Target, DNA polymerase III subunit chi from Idiomarina: MPSATFFLVQTTDEDEKNNLICDKIADLFRQYRKLLVVCEDQQQAELFDELLWQRPADGFIPHALVGEALPNGAPVTLSWRQSEQQPRTGMALFNLASQVPEIAQRSQHIFDLVPAPEDEKAVARERYKHYRARGCQMRTEPLTAKHN

Starting antibody Fv, numbered sequentially along each chain (H: heavy, L: light; target residues have no prefix): VH: EVQLQESGPSLVKPSQTLSLTCSVTGDSVTRKIWSWIRKFPGNKLEYMGYINLSGGTLYHPSLKSRISITRDTSKNQYYLQLNSVTTEDTATYYCASLSRGVWGAGTTVTVSS VL: DIVLTQSPATLSVTPGDSVSLSCRASQSIELGLHWYQQKSHESPRLLIKYADMLMSGIPSRFSGSGSGTDFTLSINSVETEDFGMYFCQQVGTNLITFGGGTKLEIK

A model of the two together, with the target as the first chain:
Amino acid sequence: MPSATFFLVQTTDEDEKNNLICDKIADLFRQYRKLLVVCEDQQQAELFDELLWQRPADGFIPHALVGEALPNGAPVTLSWRQSEQQPRTGMALFNLASQVPEIAQRSQHIFDLVPAPEDEKAVARERYKHYRARGCQMRTEPLTAKHN
Amino acid sequence: EVQLQESGPSLVKPSQTLSLTCSVTGDSVTRKIWSWIRKFPGNKLEYMGYINLSGGTLYHPSLKSRISITRDTSKNQYYLQLNSVTTEDTATYYCASLSRGVWGAGTTVTVSS
Amino acid sequence: DIVLTQSPATLSVTPGDSVSLSCRASQSIELGLHWYQQKSHESPRLLIKYADMLMSGIPSRFSGSGSGTDFTLSINSVETEDFGMYFCQQVGTNLITFGGGTKLEIK
């Protein structure tokens, strides 16, 4: 029943990767309406919080850092590995962090990345094994820009 | 916590250039989108433009021929330059991070002979 | 440009009254509306993001509602500290626009 989809990062340019991640966040929000994005650290969460103001250029994505808005948080919530704030359950999960977040155990739809550098790919294989061992239906596809 | 402080002249003559500075503390001028907004007499707010993380800018179309927003990362400041001012440019000018909901205190600029 | 129309322009009330302030967008902005308070000689204070998300530290008597083109800021039991200007802001495009404001004043 639960699913885990890995998006293959095919660029080494950090800005291009971040833009593709913003596009994917928008796609996942449109599909699931409630999305938790878990970043490696607070600095990365704040980066995506800021980048989503500009991308996509139209069709603005309502988003906030975890704990910033009450009572229910934003439809797209940005958190990070060591945040002390407890994220809501019942959201689709987009993991950007090196480790599988604890909330993944309660997530029905999980999305993750296979990074381009080889040493980071090894870490991603461990996350893949974790989701597979949980019994997730596994999928892999390229991280691509949405064009309409 | 992020704090913003505007500084610059309170009086500018028509046809001159208005130059304002925003000093940023508690964050880097390269890590947020930093905006300039002005409030006219009568309480109308106008979004003037921004400088983003990469140094890219966006300007209100009515100001595009006269406005420049720049930054200095070593001083952690960003700037507004508005050329060829008229009395219609009399306003309170704010620097802000709209994503964080943080505004400076504002600086009132009068354009008068 | 997305035009935001706020009404009423002025709202005179007695402390303890409950009030609603309106903001209408010229086209759908989905949930892309923020609410600010600005008191005299102060900077604007962000109250609500994305139509209904109350910011941390803002009193619970404030609430927001609406989507698409019609949005409401509600203040349940106005306190004397609430008097001032209230602005809506749209974030549906990169070219941000503001409403004309509603002045909340003591009767």

All structures and effects here are computed, not measured, and come from comparing predicted interfaces.

## Variant 1

Judge H:L53G + L:Y50M + L:L54P: does predicted binding drop?

Prediction: Yes, sharply, so the starting design stays. No reliable pose emerges, leaving the cause uncertain. Methionine cannot reproduce L:Y50's hydrogen bond to H63, and proline, lacking a backbone NH, may disrupt L:L54's backbone bond to L70. H:L53 was only grazing the target.

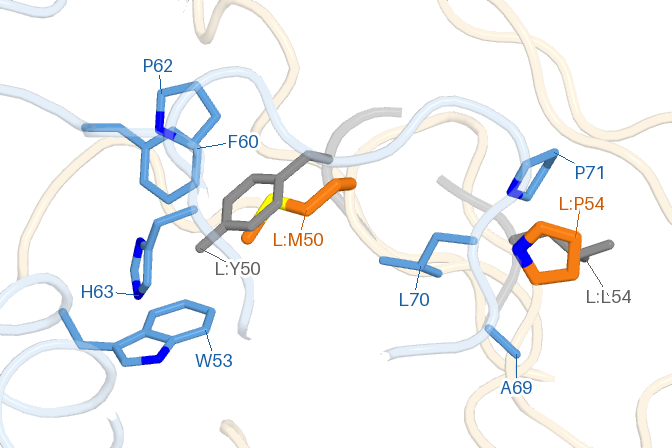
L:Y50M and L:L54P near target P62, H63 and L70, with old side chains gray, new ones orange and target residues blue. The close-ups each come from a single predicted structure, whose polar contacts are dashed; only those that persist from model to model count as bonds in the text.

## Variant 2

Does L:G92S strengthen the modelled hold on the target?

Prediction: No, binding stays roughly where it was. Serine in CDR-L3 rests against F60, which glycine only brushed, but this small contact apparently adds little. The starting design remains.

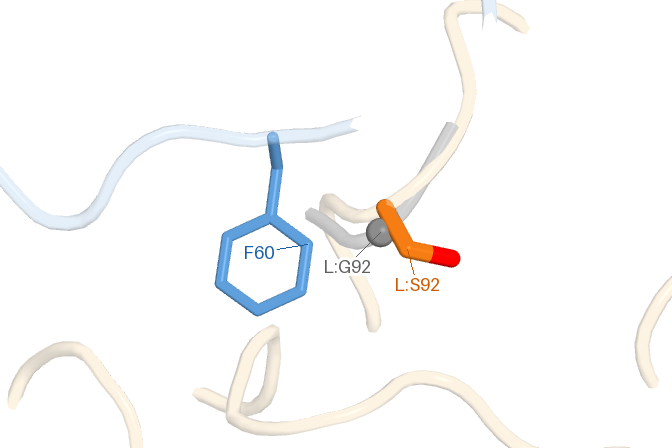
L:G92S beside target F60.

## Variant 3

What is the expected effect of H:K32H + L:Y50F + L:N94H?

Prediction: Enhanced binding, making this the best design so far. In CDR-H1, H:H32 adds a hydrogen bond to E50, where lysine only packed. In CDR-L2, L:F50 gives up tyrosine's contacts with H63 and settles against the hydrophobic W53, F60, I61 and P62. In CDR-L3, L:H94 turns a glancing contact into packing on Q54, G59 and F60, with hydrogen bonds to the P56 and G59 backbone. Nearby, H:L53 gains a backbone bond to Q54 as H:Y50 loses its bond there. Any of these mutations could contribute, and all carry forward.

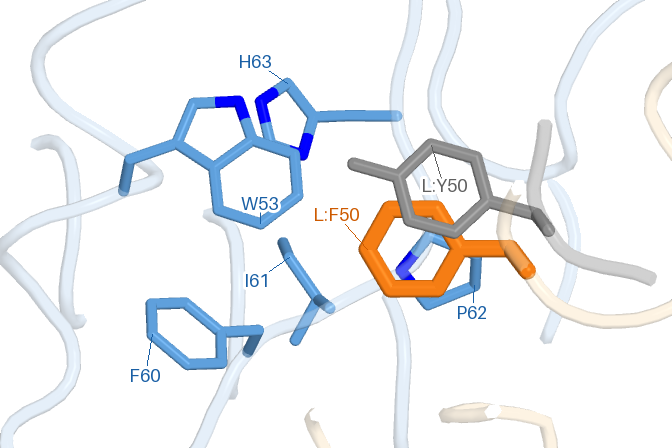
L:Y50F with target W53, F60, I61, P62 and H63.

## Variant 4

Is H:S99H predicted to be enhancing, neutral or detrimental?

Prediction: Detrimental, and it is dropped. Histidine in CDR-H3 still touches W53 but loses serine's hydrogen bond to E50. H:I33 and H:L98 also leave W53, suggesting that the larger side chain crowds this spot.

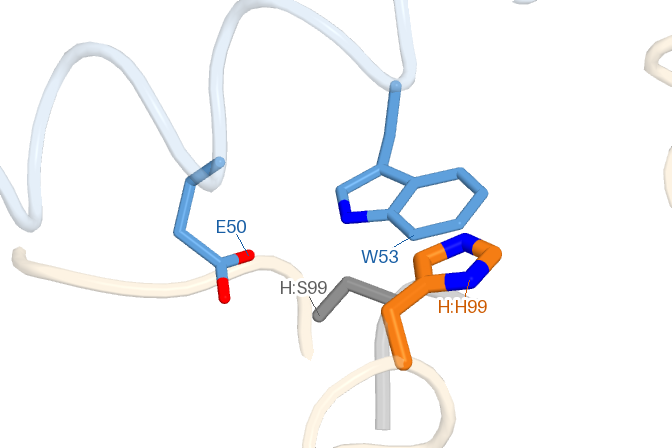
H:S99H with target E50 and W53.

## Variant 5

What does L:L54T + L:I96V do to modelled binding?

Prediction: It impairs binding and is not kept. L:T54 forms a backbone bond with L70, which leucine now only skims, but the shorter L:V96 no longer reaches F60. H:I33 and H:L98 also come off W53. The lost hydrophobic packing may outweigh the new bond.

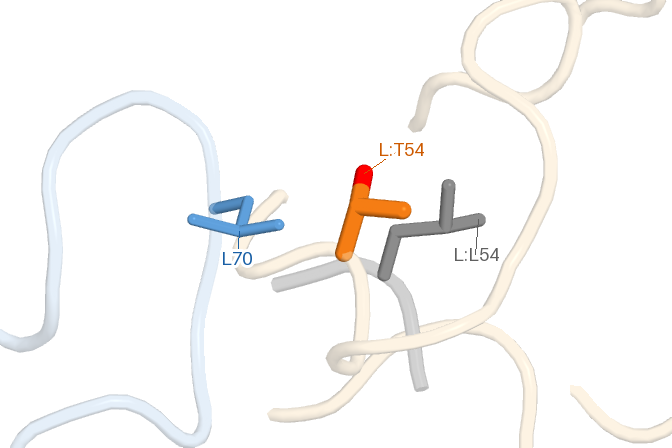
L:L54T beside target L70.

## Variant 6

Is predicted binding better after L:F50Y + L:D52N, or not?

Prediction: No, it's worse, and variant 3 stays ahead. Tyrosine bonds to the I61 backbone and packs on P62 and H63, but leaves W53 and F60. Its hydroxyl may draw the ring away from that aromatic pair. L:N52 merely brushes L70, where aspartate had no lasting contact, though its share is unknown.

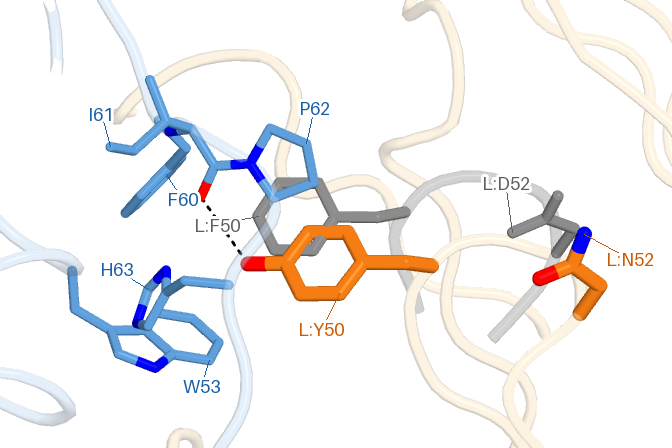
L:F50Y and L:D52N near target W53, F60, I61, P62 and H63.

## Variant 7

Judge L:E30D: does predicted binding drop?

Prediction: No, it holds steady. Aspartate in CDR-L1 forms a salt bridge with R33, whereas glutamate had no stable partner. Exposed ion pairs often gain little because water competes for both charges, which may apply here. Variant 3 remains the best design so far.

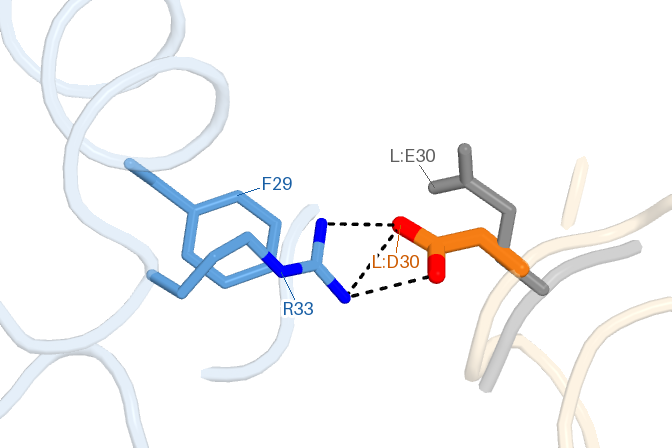
L:E30D with target F29 and R33.

## Variant 8

Does L:F50G strengthen the modelled hold on the target?

Prediction: No, binding weakens, so phenylalanine stays. Packing on W53, F60, I61 and P62 shrinks to a faint touch on F60. L:H34 picks up W53 and F60 but apparently cannot replace the ring. This lone mutation supports a large hydrophobic side chain here.

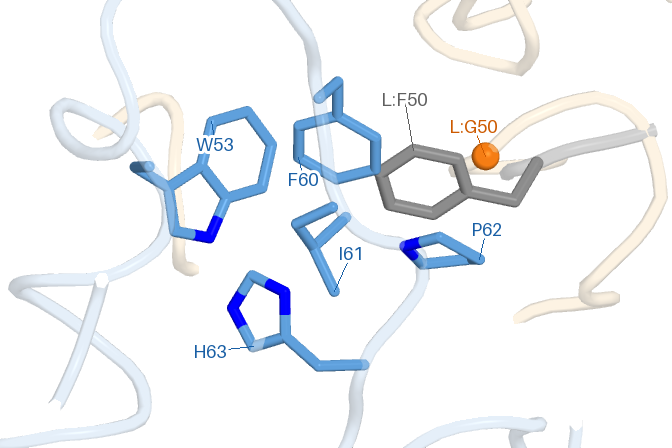
L:F50G with target W53, F60, I61 and P62.

## Variant 9

What effect on binding is expected from L:M53L?

Prediction: Diminished binding, so methionine is retained. In CDR-L2 it lies across P62, A69 and A74, while leucine keeps A74 and shifts to P75. Farther away, H:L98 loses F60 and L:H94 loses its bond to G59. A flexible, unbranched chain may fit this surface better.

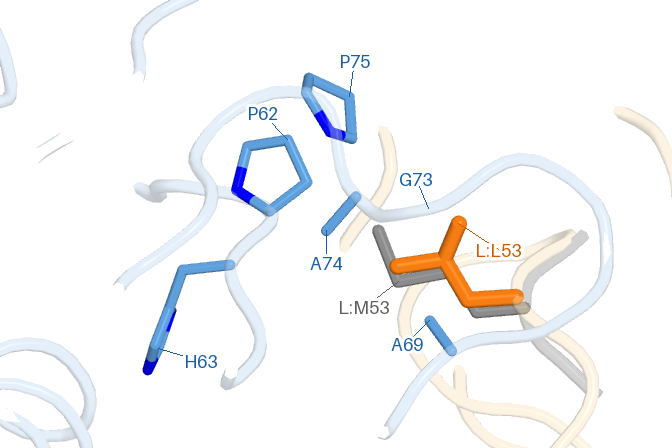
L:M53L with target P62, A69, A74 and P75.

## Variant 10

Classify the predicted effect of H:S99T + L:L54F: enhancing, neutral or detrimental?

Prediction: Strongly detrimental, and neither is kept. Threonine preserves serine's E50 bond and W53 packing and adds D49, while L:F54 leans more fully on L70. These local contacts do not explain the fall. Elsewhere, H:N52 and H:L53 lose Q54, and H:D27 approaches the like-charged E46, hinting at an unfavorable shift of the heavy chain.

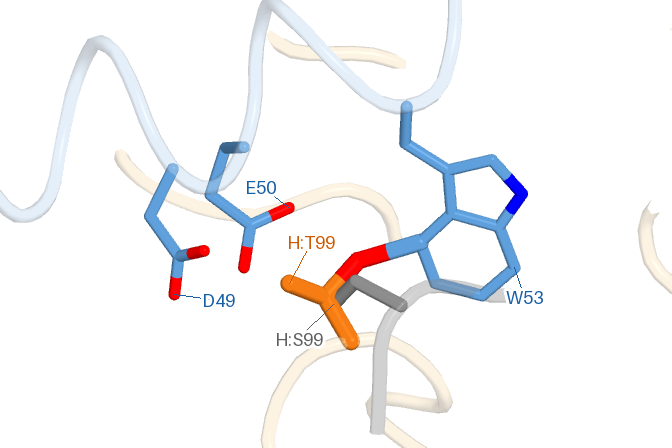
H:S99T with target D49, E50 and W53.

## Variant 11

How does H:I33V + H:L98D change modelled binding?

Prediction: It impairs binding severely and is discarded. No dependable pose is found. Previously, H:I33 packed on W53 and Q54 and bonded to E50 through its backbone, while H:L98 covered W53 and F60. Shortening the first and putting a charge against aromatic rings with the second could both be costly.

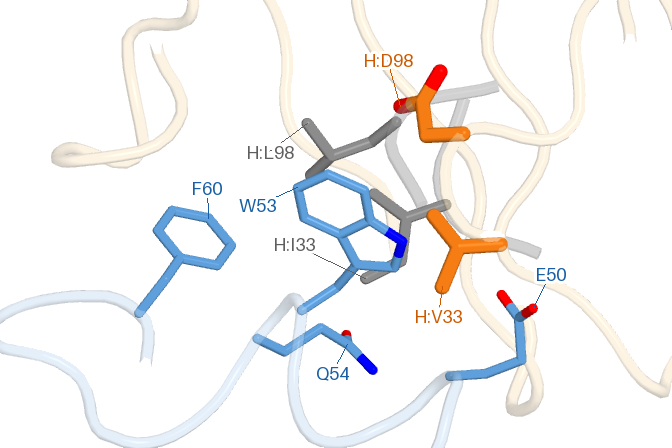
H:I33V and H:L98D with target E50, W53, Q54 and F60.

## Variant 12

Is predicted binding better after L:L54W + L:V91L + L:H94Y?

Prediction: No, it's far worse, leaving variant 3 in place. L:Y94 only grazes A57, losing histidine's packing and its bonds to the P56 and G59 backbone. L:L91 moves from F60 to W53, and L:W54 gains packing on L70. Losing the grip on the P56–F60 loop is a plausible cause, though no mutation is isolated.

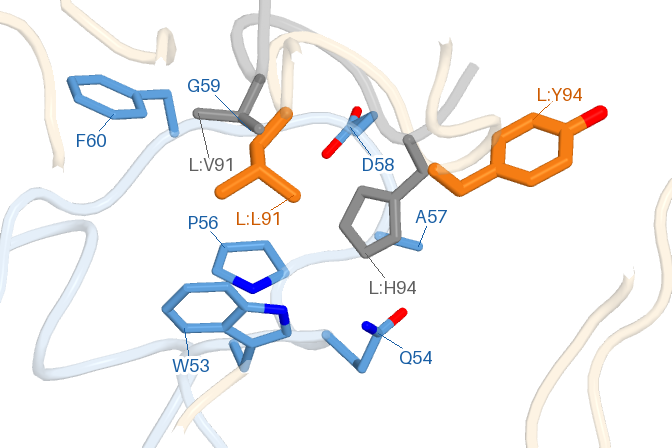
L:H94Y and L:V91L with target W53, P56, A57, G59 and F60.

## Variant 13

Judge H:N52F + L:F50Y: does predicted binding drop?

Prediction: Yes, and both are set aside. In CDR-H2, H:F52 packs on Q54 as asparagine did, but neighboring H:L53 loses L51 and Q54. L:Y50 again bonds to the I61 backbone and abandons W53 and F60. The repeat points toward phenylalanine at L:50, although tyrosine has come with another mutation each time.

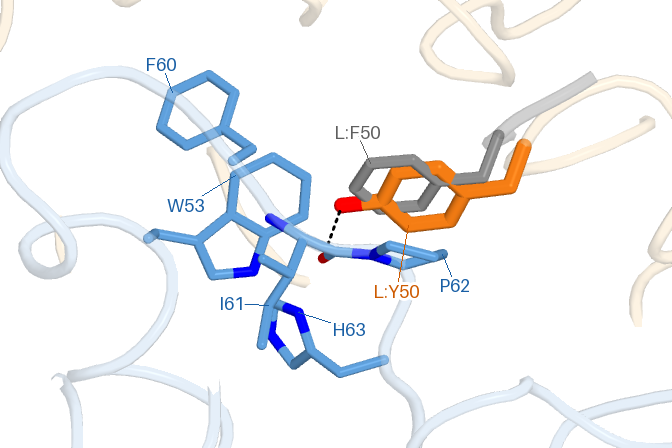
L:F50Y with target W53, F60, I61 and P62.

## Variant 14

Does H:N52D + L:E30D strengthen the modelled hold on the target?

Prediction: Yes, and this becomes the best design so far. L:D30 again pairs with R33, and H:D52 packs on Q54 just as asparagine did. Since L:E30D alone was neutral, H:N52D seems to matter, by itself or in combination. Its contacts do not reveal why.

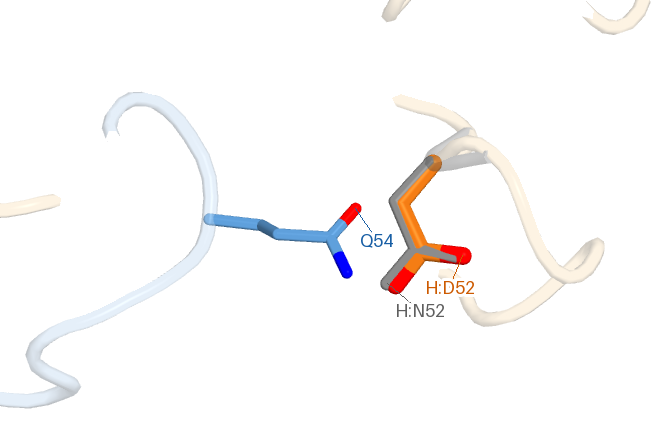
H:N52D beside target Q54.

## Variant 15

What is H:L53F + L:D52N + L:L54V expected to do?

Prediction: Diminish binding, so variant 14 stands. H:F53 packs on Q54 but loses leucine's backbone bond there and its packing on E50 and L51. H:I33 also loses its E50 bond, so the ring may be too bulky beside this helix. L:V54 lacks the backbone bond to L70 that leucine makes in variant 14, and L:N52 loses aspartate's faint contacts.

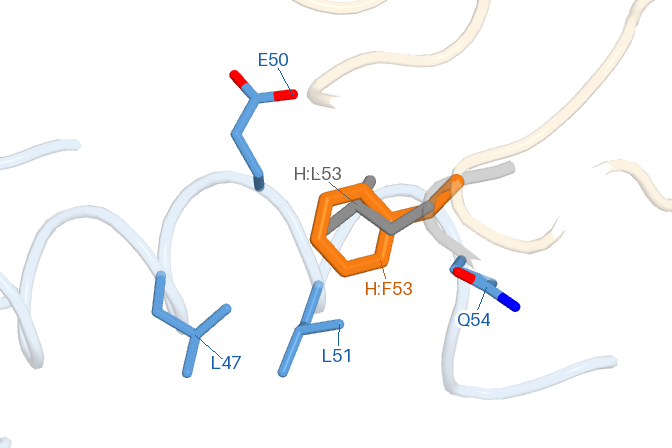
H:L53F with target L47, E50, L51 and Q54.

## Variant 16

Is L:G92Y enhancing, neutral or detrimental for predicted affinity?

Prediction: Enhancing, and it is carried forward. Glycine only skimmed D58–F60, whereas L:Y92 forms a backbone-to-backbone hydrogen bond with F60. Meanwhile, L:F50 trades F60 for H63, and L:M53 leaves P62. Tyrosine may help by holding CDR-L3 in a suitable shape. Serine, tried on the starting design, made no such bond.

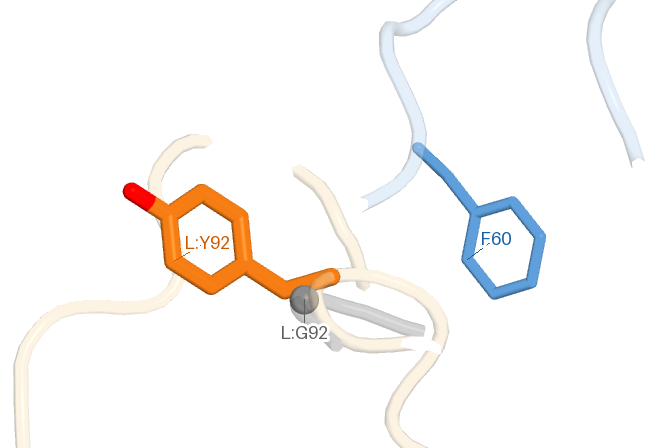
L:G92Y beside target F60.

## Variant 17

What does H:D52L + H:R100Y + L:M53W do to modelled binding?

Prediction: It greatly impairs binding and is not adopted. H:Y100 loses arginine's salt bridge to D49 and finds no replacement. H:L52 still packs on Q54, and L:W53 spreads beyond A69 and A74 to A64, G73 and P75. However, L:V91 leaves F60, and L:H94 loses Q54 and its P56 bond. The lost charge pair and loosened CDR-L3 may both contribute.

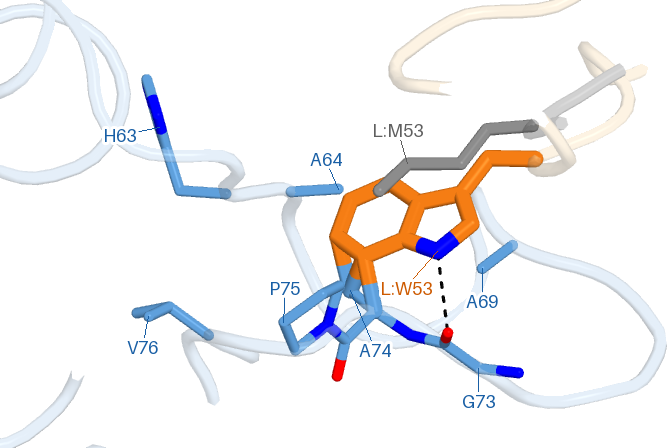
L:M53W with target A64, A69, G73, A74 and P75.

## What the predictions favor

Variant 16 is the best overall, with a confidently modelled interface and far better predicted binding than the start. It carries H:K32H + H:N52D + L:E30D + L:Y50F + L:G92Y + L:N94H.

Final sequence: VH: EVQLQESGPSLVKPSQTLSLTCSVTGDSVTRHIWSWIRKFPGNKLEYMGYIDLSGGTLYHPSLKSRISITRDTSKNQYYLQLNSVTTEDTATYYCASLSRGVWGAGTTVTVSS VL: DIVLTQSPATLSVTPGDSVSLSCRASQSIDLGLHWYQQKSHESPRLLIKFADMLMSGIPSRFSGSGSGTDFTLSINSVETEDFGMYFCQQVYTHLITFGGGTKLEIK

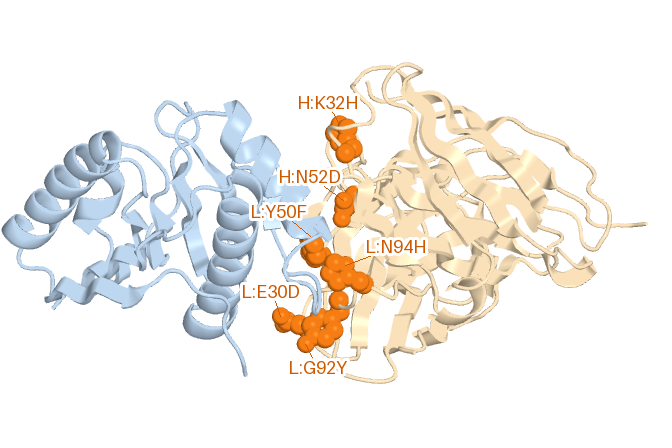
The final complex, with the target pale blue, the binder pale orange and side chains that differ from the start as orange spheres.

The predictions favor hydrophobic cover over target W53 and F60, supplied by H:I33, H:L98, L:V91 and L:I96. The L:F50 ring extends it along I61–H63, and flexible L:M53 lies against A69 and A74.

Around this core, they favor well-placed hydrogen bonds: H:H32 and small H:S99 to E50, L:H94 to the P56 backbone, and the backbones of H:I33, H:L53, L:Y92 and L:L54 to E50, Q54, F60 and L70 respectively. H:D52 sits beside Q54. Salt bridges join H:R100 to D49, L:K49 to E68 and L:D30 to R33, though the last made no difference alone.

The clearest things to avoid are removing the ring at L:50, histidine at H:99 and leucine at L:53. Variants with several mutations also caution against tyrosine at L:50, charge at H:98, and replacing H:L53, H:R100, L:L54 or L:H94. New contacts at the edge generally do not pay in these models when the hold on W53, Q54 and F60 loosens.